The target is the P1 head subdomain of a SecDF domain-containing protein from Rhodothermales. Its binding site is a stretch of strands and adjoining loops that mixes hydrophobic and acidic side chains. The binder is a 124-residue nanobody, numbered sequentially along its chain. None of these binders has been made or assayed, and all structures and binding effects are computed.

Target sequence: MPDPAPPPSPDVAPPTDVVLAGEGLVVTVGTESLRLGADAVRAVERIEDAYMGPTLAVVLTDAAAERFAEMTGANVGKQVVVTLDGGVLIALTVQGRITDGQLPVPVGPGGPEDLERRVREAVVAR

Starting nanobody: QVQLVESGGGLVQPGGSLRLSCAASGFTTFRPNMAWFRQAPGKEREGVSWLFSFTGGITYVDSVKDRFTISRHNANNTVYLQMNMLKPEDTAIYYCAAGNGLNTSPSEDAFDYWGQGTQVTVSS

Computed backbone of the complex, before any changes:
């Protein structure tokens, strides 16, 4: 669960890629968020994972991957939380800077209905 | 079928270096965690180094910190353990292990796939 964001400094514009949890597919690390829409996602690959079953590997653009690496590197010990429309899909403790630009989203039959379709719609949204 | 194959072991003098390799194939797991464990004669197997691939962690047992380095080369699907400043107490069979990328436990039971092991012997 994300902590509330601190107020921005009055002399510094807030980062344009900060997104409050809510609509769409969002990754949050500490108080920083990144919306995983058309500007952040390059591809989605379906895999049959030995542990998670059917899974979408969300492949980030280079820019989003670098942003995610910065978010995780600055927030060791806090959680990476992926939400879809505010519902938590994955929450894991950050152990270090994450650099390979992919996020797993399980979409198997034990999860919310239409999850794969909803994730695929979310990653192409503006 | 998952296979892990270690190589690079051998006989080395104290103070020397070795580089172990672990070639991984057959995985259908999103970014598996990878680890090196070792078992010295007459001792229980112990963890040496861990690469927690999704969560970003790299961890070492205290006795090898600053001497050993774990790394991964995605292009050839290989994990390495660079071992420097080797000591006689590093003598052991070294095992490569792999487990669920979402499991952050360093314990042996978090790792489901194991190589056959490669012998490292440090003696004068």
């Amino acid at each position: 669960m994300p902590d509330p964001a601190p107020p921005p400094s009055p002399d510094v514009a807030p980062p344009t890629d900060v997104v409050l949890a809510g609509e769409g597919l969002v990754v949050t690390v500490g108080t920083e968020s990144l919306r995983l829409g058309a500007d952040a996602v390059r591809a989605v690959e379906r895999i049959e994972d030995a542990y998670m079953g059917p899974t979408l590997a969300v492949v980030l653009t280079d820019a989003a991957a670098e942003r995610f690496a910065e978010m995780t590197g600055a927030n060791v010990g806090k959680q990476v939380v992926v939400t879809l429309d505010g519902g938590v899909l994955i929450a894991l403790t950050v152990q270090g800077r994450i650099t390979d630009g992919q996020l797993p989203v399980p979409v198997g039959p034990g999860g919310p209905e239409d999850l794969e379709r909803r994730v695929r719609e979310a990653v192409v949204a503006r | 079928q998952v296979q892990l194959v270690e190589s690079g072991g051998g006989l080395v003098q104290p103070g020397g270096s070795l580089r172990l390799s672990c070639a991984a194939s057959g995985f259908t797991t999103f970014r598996p965690n990878m680890a090196w464990f070792r078992q010295a004669p007459g001792k229980e197997r112990e963890g040496v180094s861990w690469l927690f691939s999704f969560t970003g962690g790299i961890t070492y047992v205290d006795s090898v910190k600053d001497r050993f380095t774990i790394s991964r080369h995605n292009a050839n699907n290989t994990v390495y353990l660079q071992m420097n400043m080797l000591k006689p107490e590093d003598t052991a069979i070294y095992y490569c292990a792999a487990g669920n990328g979402l499991n952050t436990s360093p314990s042996e039971d978090a790792f489901d796939y194991w190589g056959q092991g490669t012998q490292v012997t440090v003696s004068s």

Predicted affinity after p.Phe30Trp in CDR1 and p.Ser105Ala in CDR3 is greatly improved. Phe30 lies against target Ile47, Ala57 and Gln102 to Pro104; in a shifted pose, the larger Trp30 covers Glu45, Ile47 and Ala57. The binder gains hydrogen bonds to target Glu45 and Gln102 and loses one to Ala50. Position 105 has no lasting contact either way, which suggests, without proving, that the tryptophan is responsible. This mutant becomes the current lead.

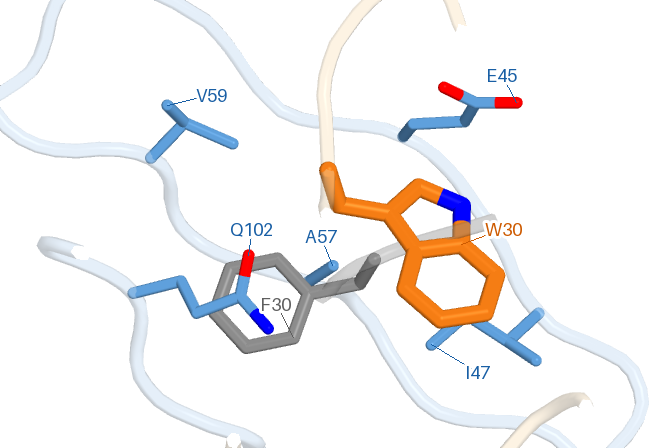
The p.Phe30Trp swap by target Glu45, Ile47 and Ala57, with the old binder overlaid on the new pose (old side chain gray, new orange, target blue). Here and below, any dashes link polar atoms that lie close in one sampled model; the text goes by what most predictions agree on, which may be fewer bonds.

With p.Thr29Tyr in CDR1 and p.Phe54Gln in CDR2, modelled binding goes down sharply, and the mutant cannot be placed reliably. In the current lead, Thr29 hydrogen-bonds to target Glu45, while Phe54 rests on Ile47, Gln102, Leu103 and Pro104. Polar glutamine probably suits that largely hydrophobic patch poorly, though the tyrosine may also contribute.

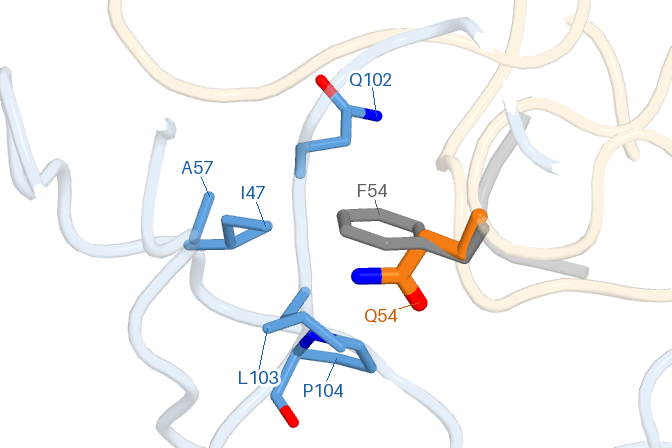
The p.Phe54Gln swap overlaid on the earlier pose, near target Ile47, Leu103 and Pro104.

When p.Gly57Lys in CDR2 and p.Thr104Val in CDR3 are introduced, the predicted complex is weaker. Lys57 leans on target Gln95, which glycine only grazes, and position 104 remains free of stable contacts. Binder Arg31 trades its salt bridge with target Asp100 for a hydrogen bond to that residue's backbone and nears the like-charged Arg42, which may explain the decline.

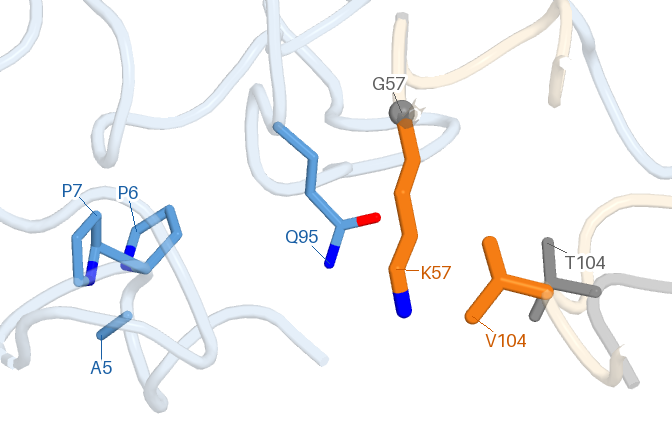
The p.Gly57Lys and p.Thr104Val swaps, with target Gln95 and Ala5 to Pro7.

Expected affinity after p.Arg31Phe in CDR1 and p.Gly56Gln in CDR2 is greatly reduced, and no dependable pose emerges. Phenylalanine cannot reproduce the salt bridge from Arg31 to target Asp100. Gly56 skims the target's Gln95 to Ile98 loop, where a side chain might not fit, so either swap could be responsible.

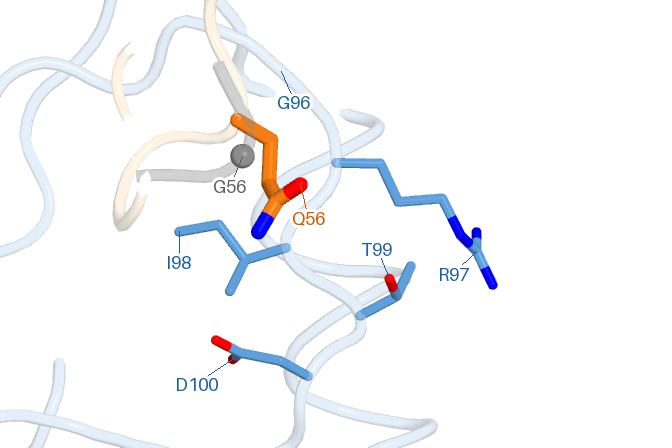
The p.Gly56Gln swap beside target Gly96 to Asp100.

For p.Phe54Ser with p.Thr55Ile, both in CDR2, computed binding falls steeply and the binding mode becomes uncertain. Serine removes the ring that covers target Leu103 and Pro104. Binder Thr55 pairs backbone to backbone with target Gln95 and Gly96 and makes a further hydrogen bond to Gln95, an arrangement that a bulkier residue without a hydroxyl may disturb.

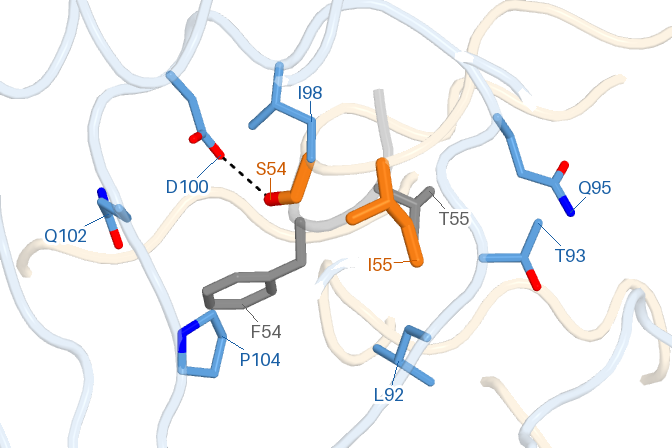
The p.Thr55Ile and p.Phe54Ser swaps near target Leu92, Gln95 and Pro104.

When p.Trp30Asp in CDR1 and p.Ser53Thr in CDR2 are introduced, the modelled complex is much weaker, with no trustworthy pose. Aspartate would strip the cover from target Ile47 and Ala57 and put a negative charge near Glu45, a plausible cause. Threonine keeps a hydroxyl but adds a methyl group where Ser53 hydrogen-bonds to target Gln102.

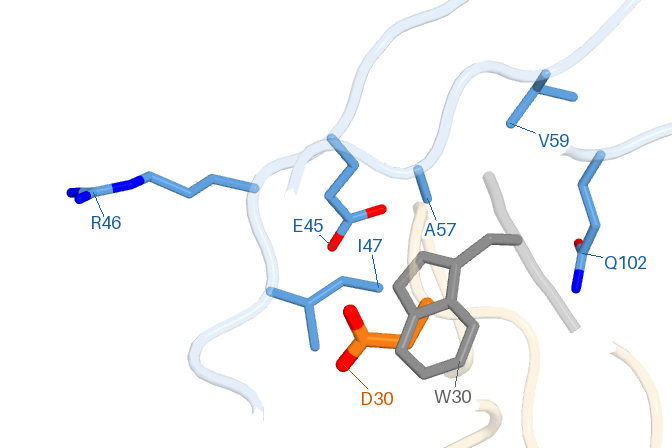
The p.Trp30Asp swap overlaid on the earlier pose, by target Glu45, Ile47 and Ala57.

Predicted affinity after p.Ser53Gly and p.Thr104Leu is greatly reduced, and placement is again unreliable. Glycine gives up the hydroxyl available to target Gln102 and may loosen CDR2. Binder Thr104 has no persistent contact to lose, though an effect of leucine on CDR3 cannot be excluded.

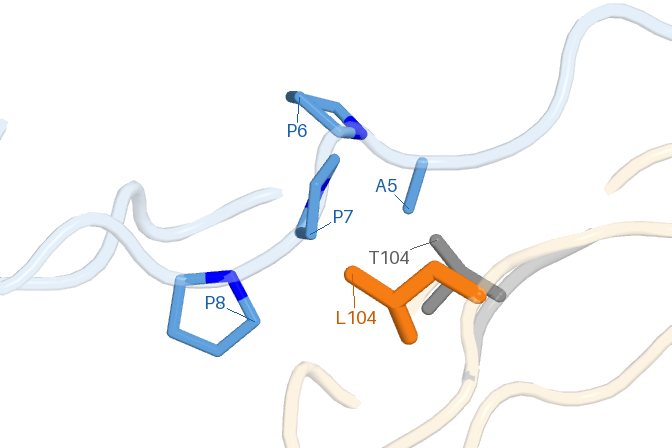
The p.Thr104Leu swap overlaid on the earlier pose, near target Ala5 to Pro8.

With p.Leu102Tyr alone, in CDR3, expected binding goes down sharply and no convincing pose is found. Leu102 sits against target Asp49, Met52 and Pro104, and its backbone hydrogen-bonds to Asp49. These contacts do not reveal why tyrosine fares badly in this sequence.

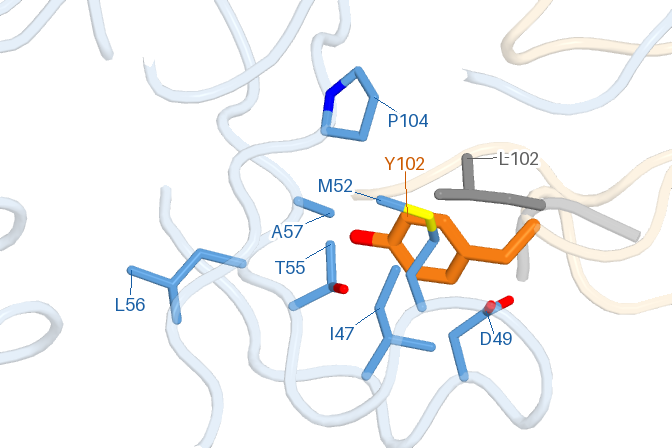
The p.Leu102Tyr swap overlaid on the earlier pose, among target Asp49, Met52 and Pro104.

When p.Gly101Leu is introduced in CDR3, the computed complex is weaker. Glycine brushes target Ile47 and Asp49, whereas leucine meets Met52 and the pose moves. Binder Trp30, Phe52 and Phe54 find new packing, but Thr29 and Trp30 lose their contacts with target Glu45. The added bulk seems to pull CDR1 off a better position.

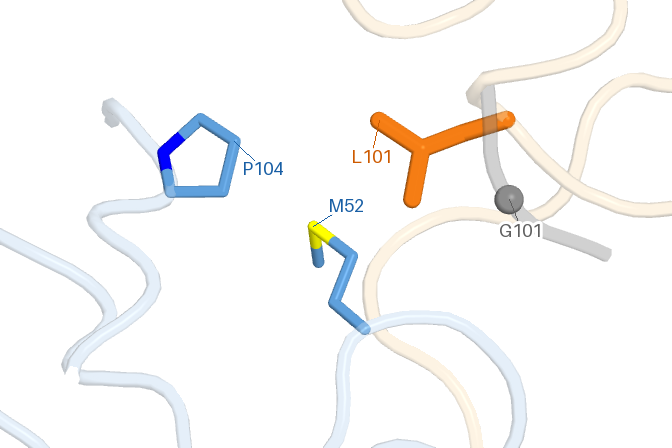
The p.Gly101Leu swap by target Met52 and Pro104, with the old binder overlaid on the new pose.

Modelled affinity after p.Arg31Leu in CDR1 and p.Leu51Val in CDR2 is greatly reduced, leaving the pose unresolved. Leu51 has only a glancing contact with target Asp100, so losing Arg31's salt bridge to that residue is the likelier cause. Both hydrophobic replacements of Arg31 accompany large losses, though neither is tested alone.

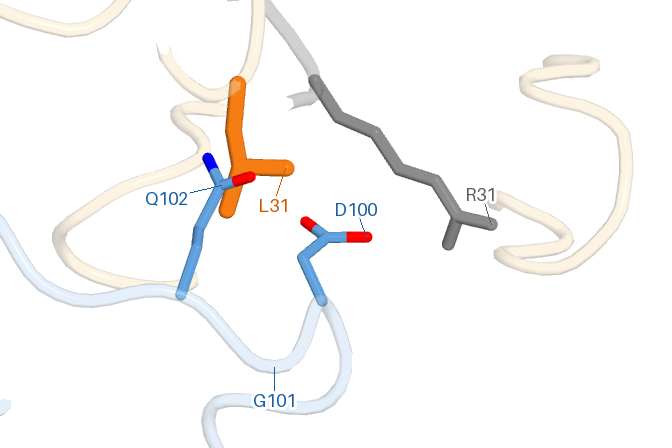
The p.Arg31Leu swap overlaid on the earlier pose, near target Asp100 and Gln102.

With p.Asn100Lys in CDR3, predicted binding goes up. Asparagine lightly touches target Asp49 and lysine holds no steady contact, so direct contacts do not explain the gain. Longer-range attraction to the acidic surface is one possibility. This mutant becomes the current lead.

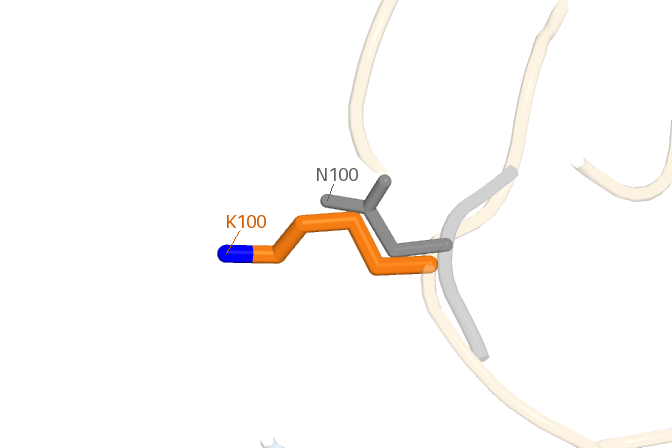
The p.Asn100Lys swap, with no target residue close enough to be drawn.

When p.Thr29Ser is introduced, the expected complex is about as tight as before. Serine keeps one hydrogen bond to target Glu45 but lacks threonine's backbone bond to it. At target Asp100, a hydrogen bond from binder Asn74 appears while the Arg31 salt bridge disappears, and these changes may offset each other. The current lead stands.

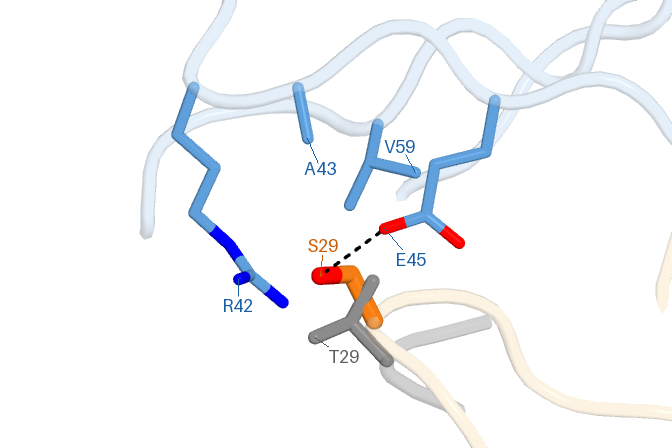
The p.Thr29Ser swap near target Arg42, Ala43 and Glu45.

Computed affinity after p.Thr29Asn and p.Leu102Tyr is improved. Asn29 keeps only the backbone hydrogen bond to target Glu45 and adds packing against Ala43. Tyr102 retains leucine's contacts and extends to target Thr55, Ile90 and Leu92, a mostly nonpolar surface suited to a ring. Since the same tyrosine fares badly without Lys100 and Asn29, its value appears to depend on the surrounding sequence. Both swaps enter the current lead.

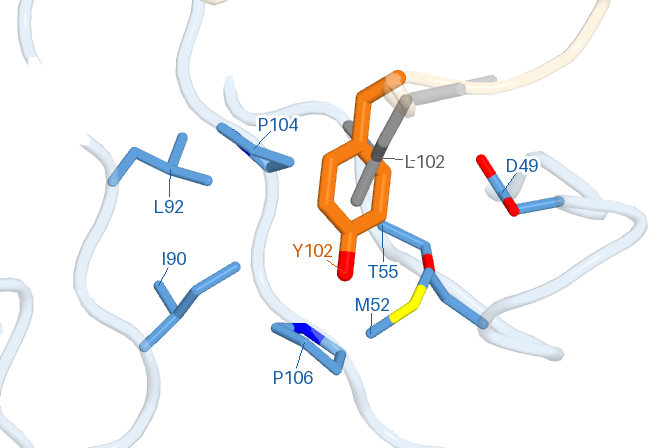
The p.Leu102Tyr swap among target Met52, Thr55, Ile90, Leu92 and Pro104.

With p.Asn29His and p.Thr104Asp, modelled binding goes up. His29 preserves asparagine's contacts, and its ring also reaches target Val59. Position 104 just grazes target Gln95 before and after. Binder Lys100 now rests against target Asp49, while binder Thr55 loses a hydrogen bond to Gln95. The extra packing may account for the gain, but the swaps are not separated, and both join the current lead.

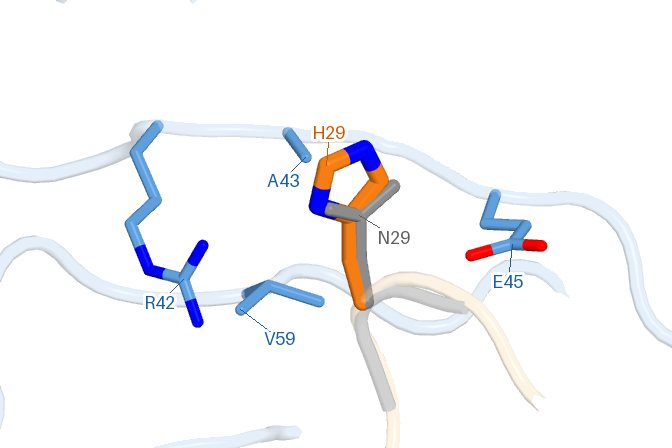
The p.Asn29His swap beside target Ala43, Glu45 and Val59.

When p.Thr28His in CDR1 and p.Asp112Tyr in CDR3 are introduced, the predicted complex is weaker. Histidine hydrogen-bonds to target Glu45 as threonine does. Tyr112 removes a like-charge pairing with target Asp49 but only skims Ala50. Binder Arg72 gains packing on target Asp100 and binder Asn103 leaves Met52, changes that do not clearly explain the decline.

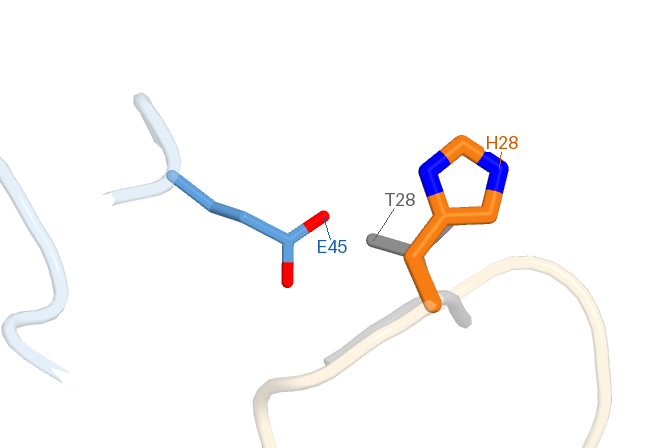
The p.Thr28His swap next to target Glu45.

The best design carries His29, Trp30, Lys100, Tyr102, Asp104 and Ala105. It is predicted to bind far better than the starting nanobody, with a confidently modelled interface.

Final nanobody: QVQLVESGGGLVQPGGSLRLSCAASGFTHWRPNMAWFRQAPGKEREGVSWLFSFTGGITYVDSVKDRFTISRHNANNTVYLQMNMLKPEDTAIYYCAAGKGYNDAPSEDAFDYWGQGTQVTVSS

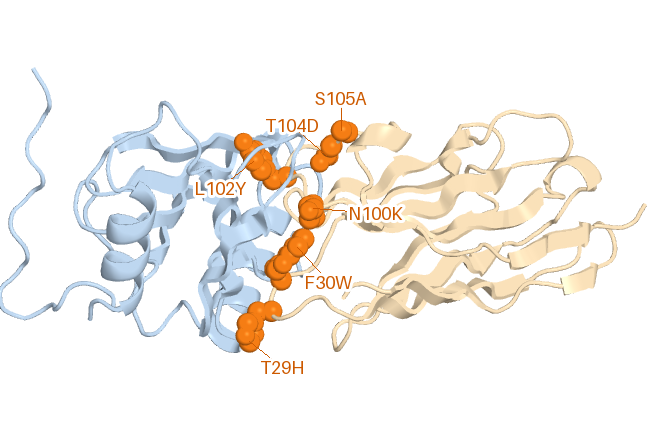
The whole final complex, with the target pale blue, the binder pale orange and side chains that differ from the start as orange spheres.

Against this target, the predictions favor aromatic cover of the hydrophobic strand surface: binder Trp30 on target Ile47 and Ala57, Phe54 on Leu103 and Pro104, and His29 on Ala43 and Val59. Binder Tyr102 covers target Met52, Ile90 and Leu92, but is favored only alongside the changes at 29 and 100. Around this core, the models favor positive charges facing acidic residues, with binder Arg31 and framework Arg72 at target Asp100 and binder Lys100 near Asp49. Small hydroxyl-bearing residues complete the interface: binder Thr28 at target Glu45, Ser53 at Gln102, and Thr55 backbone-paired with Gln95 and Gly96.

The predictions disfavor leucine in place of binder Gly101. On the less certain evidence of paired swaps, they also argue against an acid at binder position 30, polar residues at 54, hydrophobic residues at 31 or 104, replacing Ser53, and long side chains at 56 or 57.